# Reading a nanobody interface with the ribonuclease P protein

The target is the protein component of ribonuclease P from Gammaproteobacteria, part of the enzyme that trims precursor tRNAs. The modelled site spans strands, loops and neighbouring helices, and is rich in arginine.

Target sequence: MARFTRRARLSKPGDFDTAFERGRRIQERHLTAIVVANALGHPRLGLAIARKSVALATQRNRIKRVIRESFRMHQHELGALDIVILARPGCAHAGAAGLNRSLERLWSRIAALSASSSSA

Starting nanobody (VHH): EVQLVESGGGLVQPGGSLRLSCAASGFTITDYFMSWVRQAPGKGLEWIGEIDPEGDPEYNPSLKSLVTISRDNSKNTLYLQMNSLRAEDTATYYCTADLALEAPVGVEVYYWGQGTTVTVSS

Folding the sequences together gives this model.
Amino acid sequence: MARFTRRARLSKPGDFDTAFERGRRIQERHLTAIVVANALGHPRLGLAIARKSVALATQRNRIKRVIRESFRMHQHELGALDIVILARPGCAHAGAAGLNRSLERLWSRIAALSASSSSA
Amino acid sequence: EVQLVESGGGLVQPGGSLRLSCAASGFTITDYFMSWVRQAPGKGLEWIGEIDPEGDPEYNPSLKSLVTISRDNSKNTLYLQMNSLRAEDTATYYCTADLALEAPVGVEVYYWGQGTTVTVSS
């Protein structure tokens, strides 16, 4: 059973700063991922769902739950990466199916980065 | 320097049409996701739609029949066509750009214009 535990959460402000300073960005419909290598041997997830992008707290919470669920189900593929997900305006209008399609494309591209790094 | 400059706002009567422009500089609009959002007085931001780098738009379902997003790549300009305007369409309209497509981090990547105001009133 896949779990989203505390150790898989990116919570310290310094970890977000590191991702924003050094990370690579991957865009898909409604969502952007920022990805940076970590030394932890497992992926971590951070969420930056801004009020300016998604005004209603209930919608921000729904979007966060969809992202966490998708991460939980795919985390074994992602490698030792810190991953920050940002929402663009309009993300609230993407239903769960649309968000999941974007997330699956994001995870696939992130996994390809991890594989590319190990082959280099 | 990245800039987004909206124009074309003003006073329009109910039932009218209006085309807003967003002139972009400092980047090529076909490389990034761009969007239109609006804010009515005293209200939160409402997403209108976005256009992907390939030129394919997606719209807020509640506005889909009333708006069209297009661009003129030779002028590096994004457009919002609005039809059948009503008083509730009175708002400040913003264009936005997400410049994060595979760019190095550490550069400001999410930009908003200053907005252009549309007033629908008889």

All structures and binding outcomes here are computed, and none has been measured. Numbering is sequential along each chain and follows no antibody scheme. Every replacement is made in the binder, starting from the parent sequence, meaning the best design so far.

## 1. I51D

Binder I51, in CDR2, has no consistent contact with the target. For predicted binding, I51D is harmful. The variant cannot be placed reliably on the target. Contacts do not explain this, though a charge at a hydrophobic position may disturb the nanobody's fold.

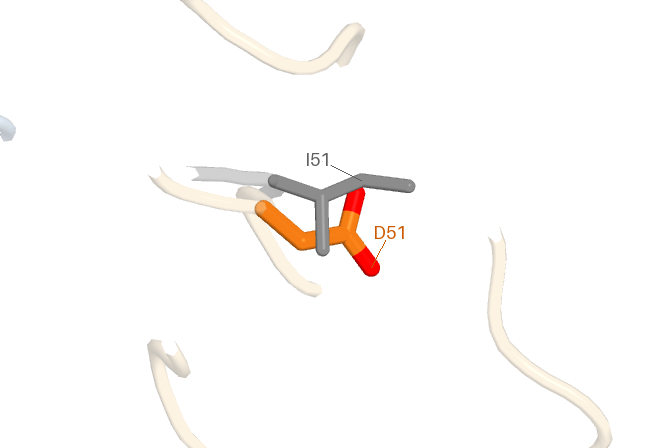
I51D is shown with the old side chain gray and the new one orange, while target residues, blue in close-ups, are too distant to appear. In every panel, a dashed line is a polar contact in that particular model; some don't hold up in repeat predictions, and the text doesn't count them.

## 2. F33E

Binder F33, in CDR1, lies against target Q27, E28, R29 and R88. Given F33E, the variant is expected to fall far short of the parent sequence in binding. No dependable complex emerges. Although glutamate complements arginine in charge, it probably cannot replace the ring's broad packing surface.

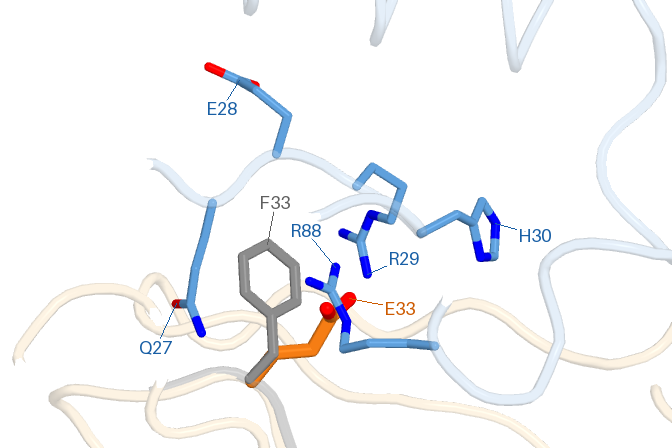
F33E is laid onto the earlier pose beside target Q27, E28, R29, H30 and R88.

## 3. E50T

Consider E50T, which removes a CDR2 glutamate that forms salt bridges with target R29 and R88. Predicted affinity is lowered, and the binder's placement becomes uncertain. The likely reason is that short, neutral threonine can form neither bridge.

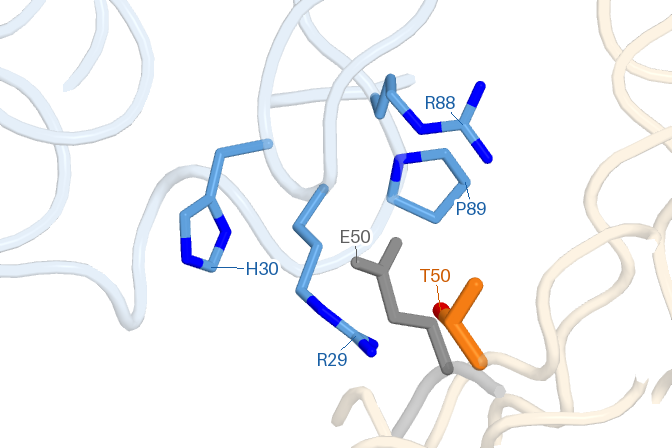
E50T is shown with target R29, H30, R88 and P89.

## 4. F33W+D52N

Binder F33 contacts target Q27 through R29 and R88, while D52, in CDR2, forms a salt bridge with target R29. For modelled binding, F33W+D52N is harmful. No reliable arrangement is found. The larger ring may crowd the site, or the lost charge may matter, but this trial cannot separate them.

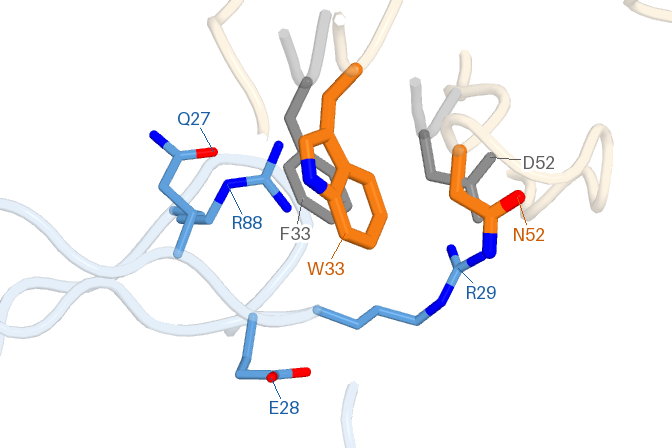
F33W+D52N is shown with target Q27, E28, R29 and R88.

## 5. F33T+E50R+E102Q

Binder F33 and E50 both engage target R29 and R88, whereas E102, in CDR3, has no regular partner. Given F33T+E50R+E102Q, the variant is expected to bind far more weakly than the parent sequence. Its position on the target is unresolved. Lost aromatic packing and a reversed charge are both plausible causes.

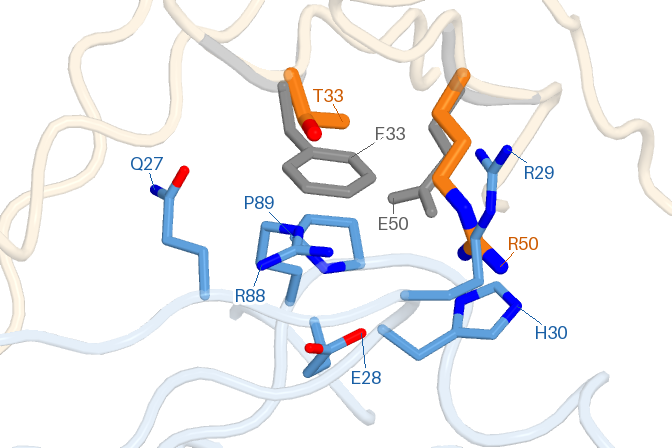
F33T+E50R is laid onto the earlier pose near target Q27 through H30, R88 and P89.

## 6. E50R

Consider E50R alone, replacing the acid that bridges target R29 and R88. Predicted affinity drops sharply, again without a trustworthy complex. This replacement therefore suffices for a large loss, probably because it adds repulsion to the missing salt bridges already seen with threonine.

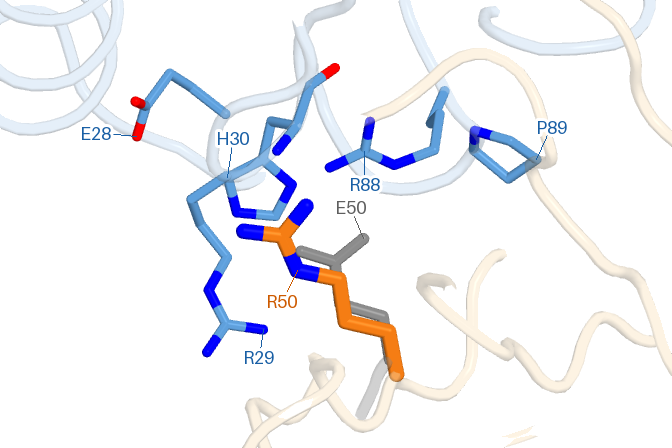
E50R is laid onto the earlier pose beside target E28, R29, H30, R88 and P89.

## 7. D52E

Binder D52 pairs with target R29, and D52E keeps its charge while adding a methylene group. For predicted binding, the replacement is harmful. The variant has no well-defined placement. Charge alone seems insufficient here, and the carboxylate may need aspartate's shorter reach.

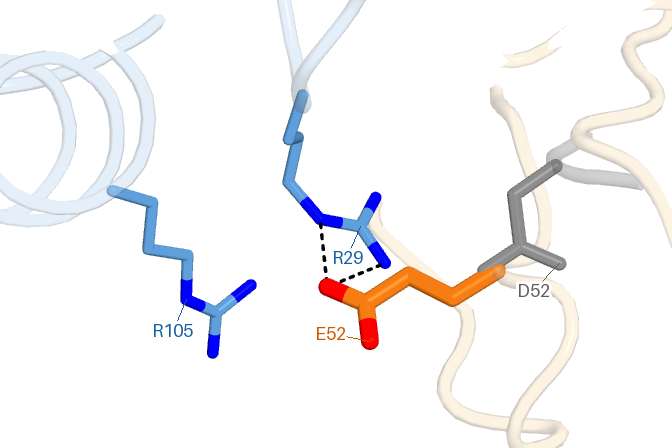
D52E is shown with target R29 and R105.

## 8. D31S+E102P+G106R

Binder D31 (CDR1) and E102 lack stable target contacts, and G106 (CDR3) only grazes target F20. Given D31S+E102P+G106R, the variant is expected to surpass the parent sequence in binding. All three replacements are carried forward.

Binder R106 now rests against target F20, P102 brushes target F20, E21 and R25, and binder S31 remains unengaged. Arginine's long side chain offers packing that glycine cannot, and proline may stiffen the loop, but no replacement is tested alone.

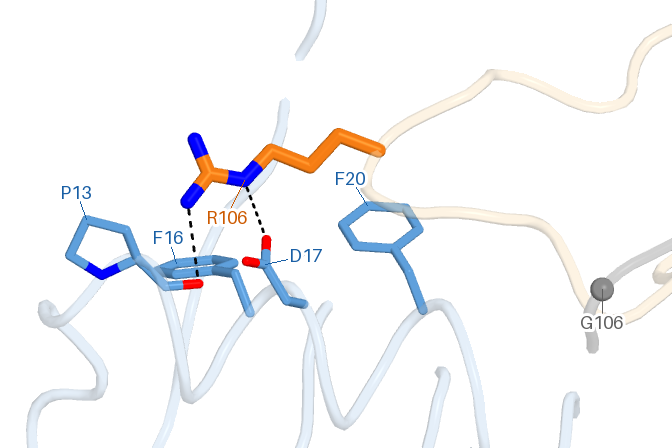
G106R is shown near target P13, F16, D17 and F20, with the old binder laid onto the new pose.

## 9. P57T+Y110D

Consider P57T+Y110D. Binder P57 (CDR2) lightly contacts target R29, while Y110 (CDR3) lies against target R88 and P89 and hydrogen-bonds to the backbone of target A87. Predicted affinity is greatly lowered, and no convincing complex forms. Losing tyrosine's ring and hydroxyl is a plausible cause, although removing proline could also loosen CDR2.

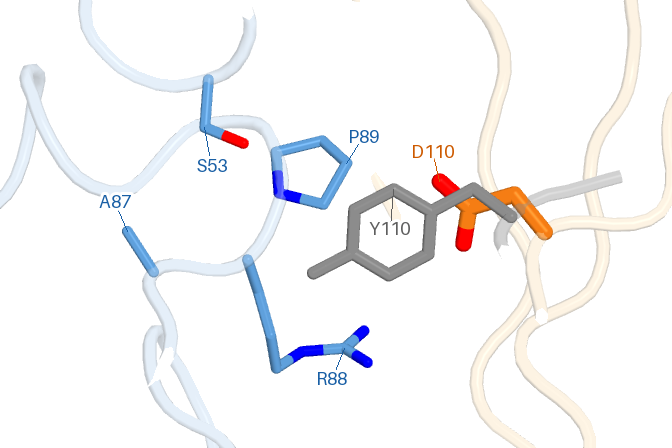
Y110D is shown with target S53, A87, R88 and P89.

## 10. A103S

Binder A103, in CDR3, makes only glancing contact with target F20. For computed binding, A103S is beneficial, and it joins the parent sequence.

Binder S103 forms a backbone-to-backbone hydrogen bond with target F20, and binder R106 gains contact with target F16. Since the new bond does not use serine's hydroxyl, the benefit may come from how the loop settles.

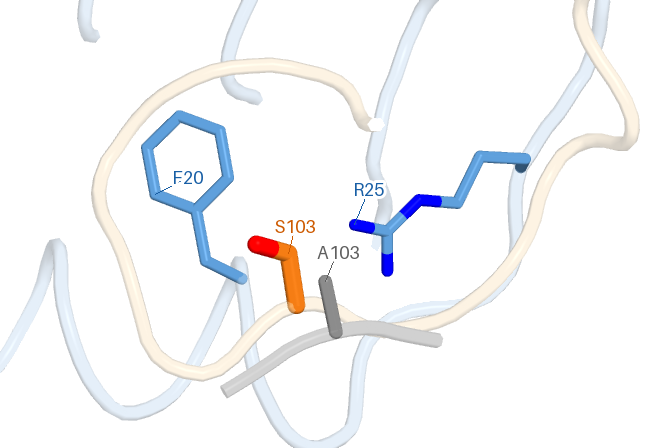
A103S is shown with target F20 and R25.

## 11. D52L

Binder D52 both touches target R29 and forms a salt bridge with it. Given D52L, expected binding falls far below that of the parent sequence. Leucine still touches that arginine but cannot pair with its charge, and binder E50 also loses its contact and bridge there. This suggests that the neighbouring acids hold target R29 together.

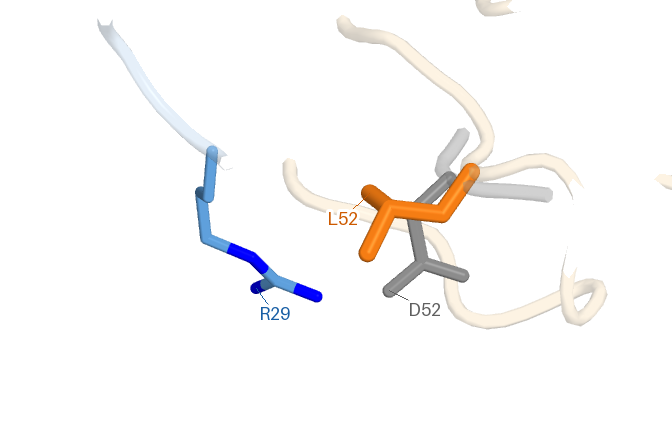
D52L is shown with target R29.

## 12. P57E+P102W

Consider P57E+P102W, where binder P57 skims target R29 and binder P102 now sits against target E21. Modelled affinity is much lower.

Binder E57 stays marginal, while W102 lies against target F20. Hydrogen bonds appear to target H30, T32 and A87, but binder D52 and A100 lose packing against target R29 and Q27, respectively, and binder L101 loses its backbone bond to target R25. Bulky tryptophan may displace CDR3, though either lost proline could matter.

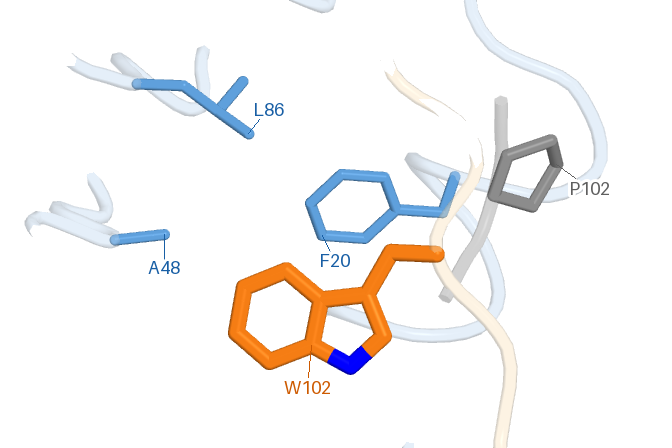
P102W is shown near target F20, A48 and L86, with the old binder laid onto the new pose.

## 13. D98E+E108P

In CDR3, D98 hydrogen-bonds to target Q27 and forms a salt bridge with target R88, while binder E108 contacts target L86. For predicted binding, D98E+E108P is beneficial, and both replacements are kept.

The binder shifts on the target. Its E98 retains the salt bridge and lies against target Q27. The backbones of binder L99 and A100 gain hydrogen bonds to target Q27 and R109, respectively, and binder P102 meets target I26. In exchange, binder A100 leaves target R25 and Q27, and binder L101 loses its bond to target R25. A reshaped CDR3 may fit better, but neither replacement can claim sole credit.

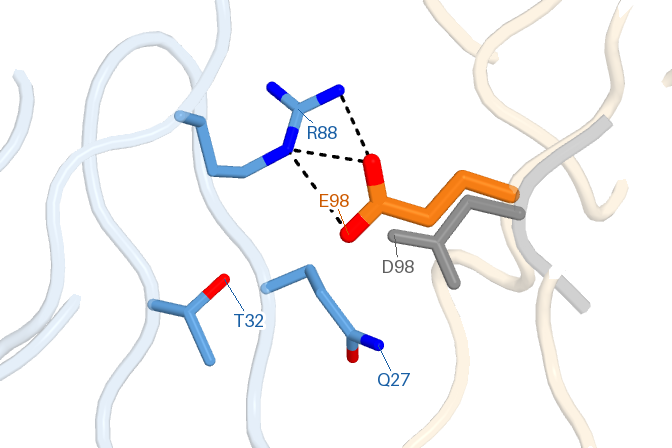
D98E is shown near target Q27, T32 and R88, with the old binder laid onto the new pose.

## 14. L99N+S103Y+V105Q

Binder L99 and S103 make backbone hydrogen bonds to target Q27 and R25, respectively. Binder V105, also in CDR3, nestles among target F20, E21, G23, R24, R25 and I34. Given L99N+S103Y+V105Q, the variant is expected to fall short of the parent sequence in binding.

Both backbone bonds survive, binder Y103 reaches target Q27, and binder E58 gains packing against target H30. However, Q105 loses target E21 and R24, and binder F33 loses target R29. Polar glutamine may suit this niche less than compact valine, although the other replacements could contribute.

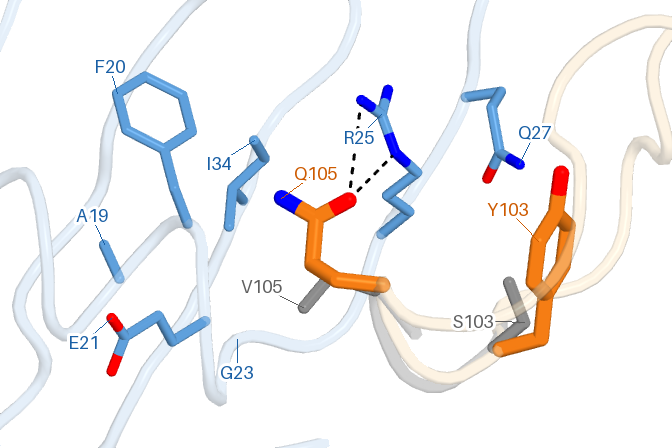
S103Y+V105Q is shown with target A19, F20, E21, G23, R25, Q27 and I34.

## 15. D52L+E98G+R106Q

Consider D52L+E98G+R106Q. Binder D52 and E98 form salt bridges with target R29 and R88, respectively, and binder R106 now hydrogen-bonds to the backbone of target E21. Predicted affinity falls steeply, and the complex cannot be modelled reliably. D52L was very costly alone in an earlier parent sequence, and removing another acid plausibly adds to the damage.

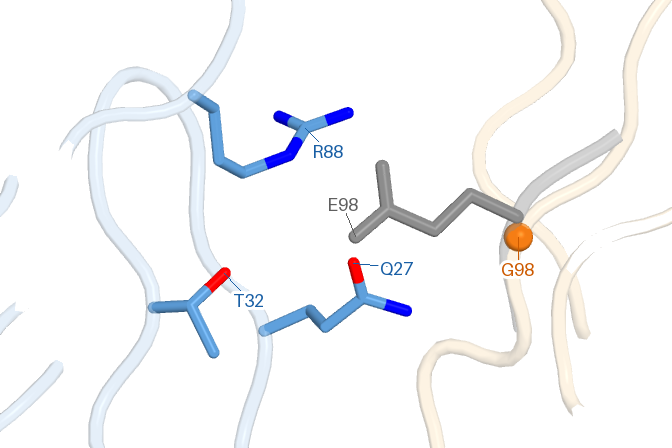
E98G is shown with target Q27, T32 and R88.

## 16. P53T+E98D+L101E

Binder P53 (CDR2) has no persistent target contact, E98 engages target Q27 and R88, and L101 (CDR3) just reaches target R25, Q27 and R109. For predicted binding, P53T+E98D+L101E is essentially inconsequential, so the parent sequence stays.

Binder D98 keeps the bridge to target R88 and hydrogen-bonds to target Q27. Binder T53 and E101 make little or no contact, while R106 gains some packing and E50 and V105 lose some. Either acid appears acceptable at position 98, though offsetting effects are possible.

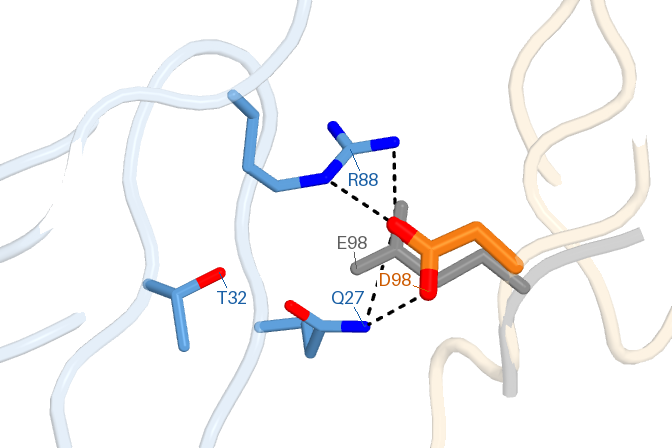
E98D is shown with target Q27, T32 and R88.

## What this target wants from a binder

The best design comes from trial 13 and carries D31S+D98E+E102P+A103S+G106R+E108P. It is predicted to bind far better than the start, with a confidently modelled interface.

Final sequence: EVQLVESGGGLVQPGGSLRLSCAASGFTITSYFMSWVRQAPGKGLEWIGEIDPEGDPEYNPSLKSLVTISRDNSKNTLYLQMNSLRAEDTATYYCTAELALPSPVRVPVYYWGQGTTVTVSS

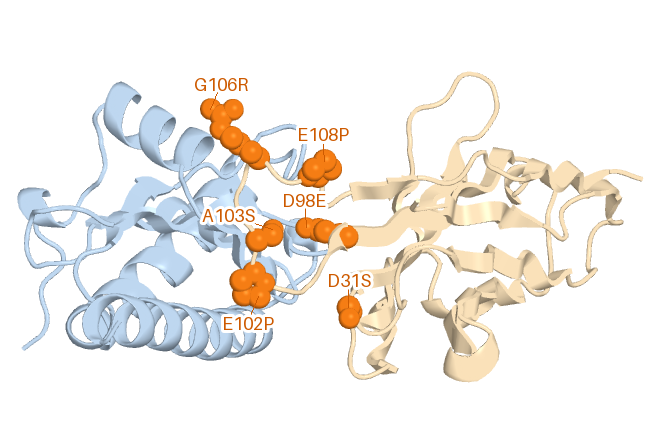
The whole final complex shows the target in pale blue and the binder in pale orange, with side chains that differ from the start as orange spheres.

The predictions favor acids facing the target's arginines. Binder E50, D52 and E58 surround target R29, while binder E50 and an acid at 98 pair with target R88. Position 52 does better with aspartate than glutamate. Aromatic packing is favored at binder F33 and probably Y110. Binder W47 contacts target P89 and G90 but, like E58, is never varied.

In CDR3, the predictions favor serine at 103 and a loop whose backbone hydrogen-bonds to target G23, R25 and Q27. Prolines at 102 and 108, compact valine at 105 and arginine at 106 fit this picture, though their support comes from combined replacements.

The predictions argue against removing or reversing the charges at binder 50 and 52, placing an acid at 33 or 51, and, less certainly, putting a bulky ring at 102.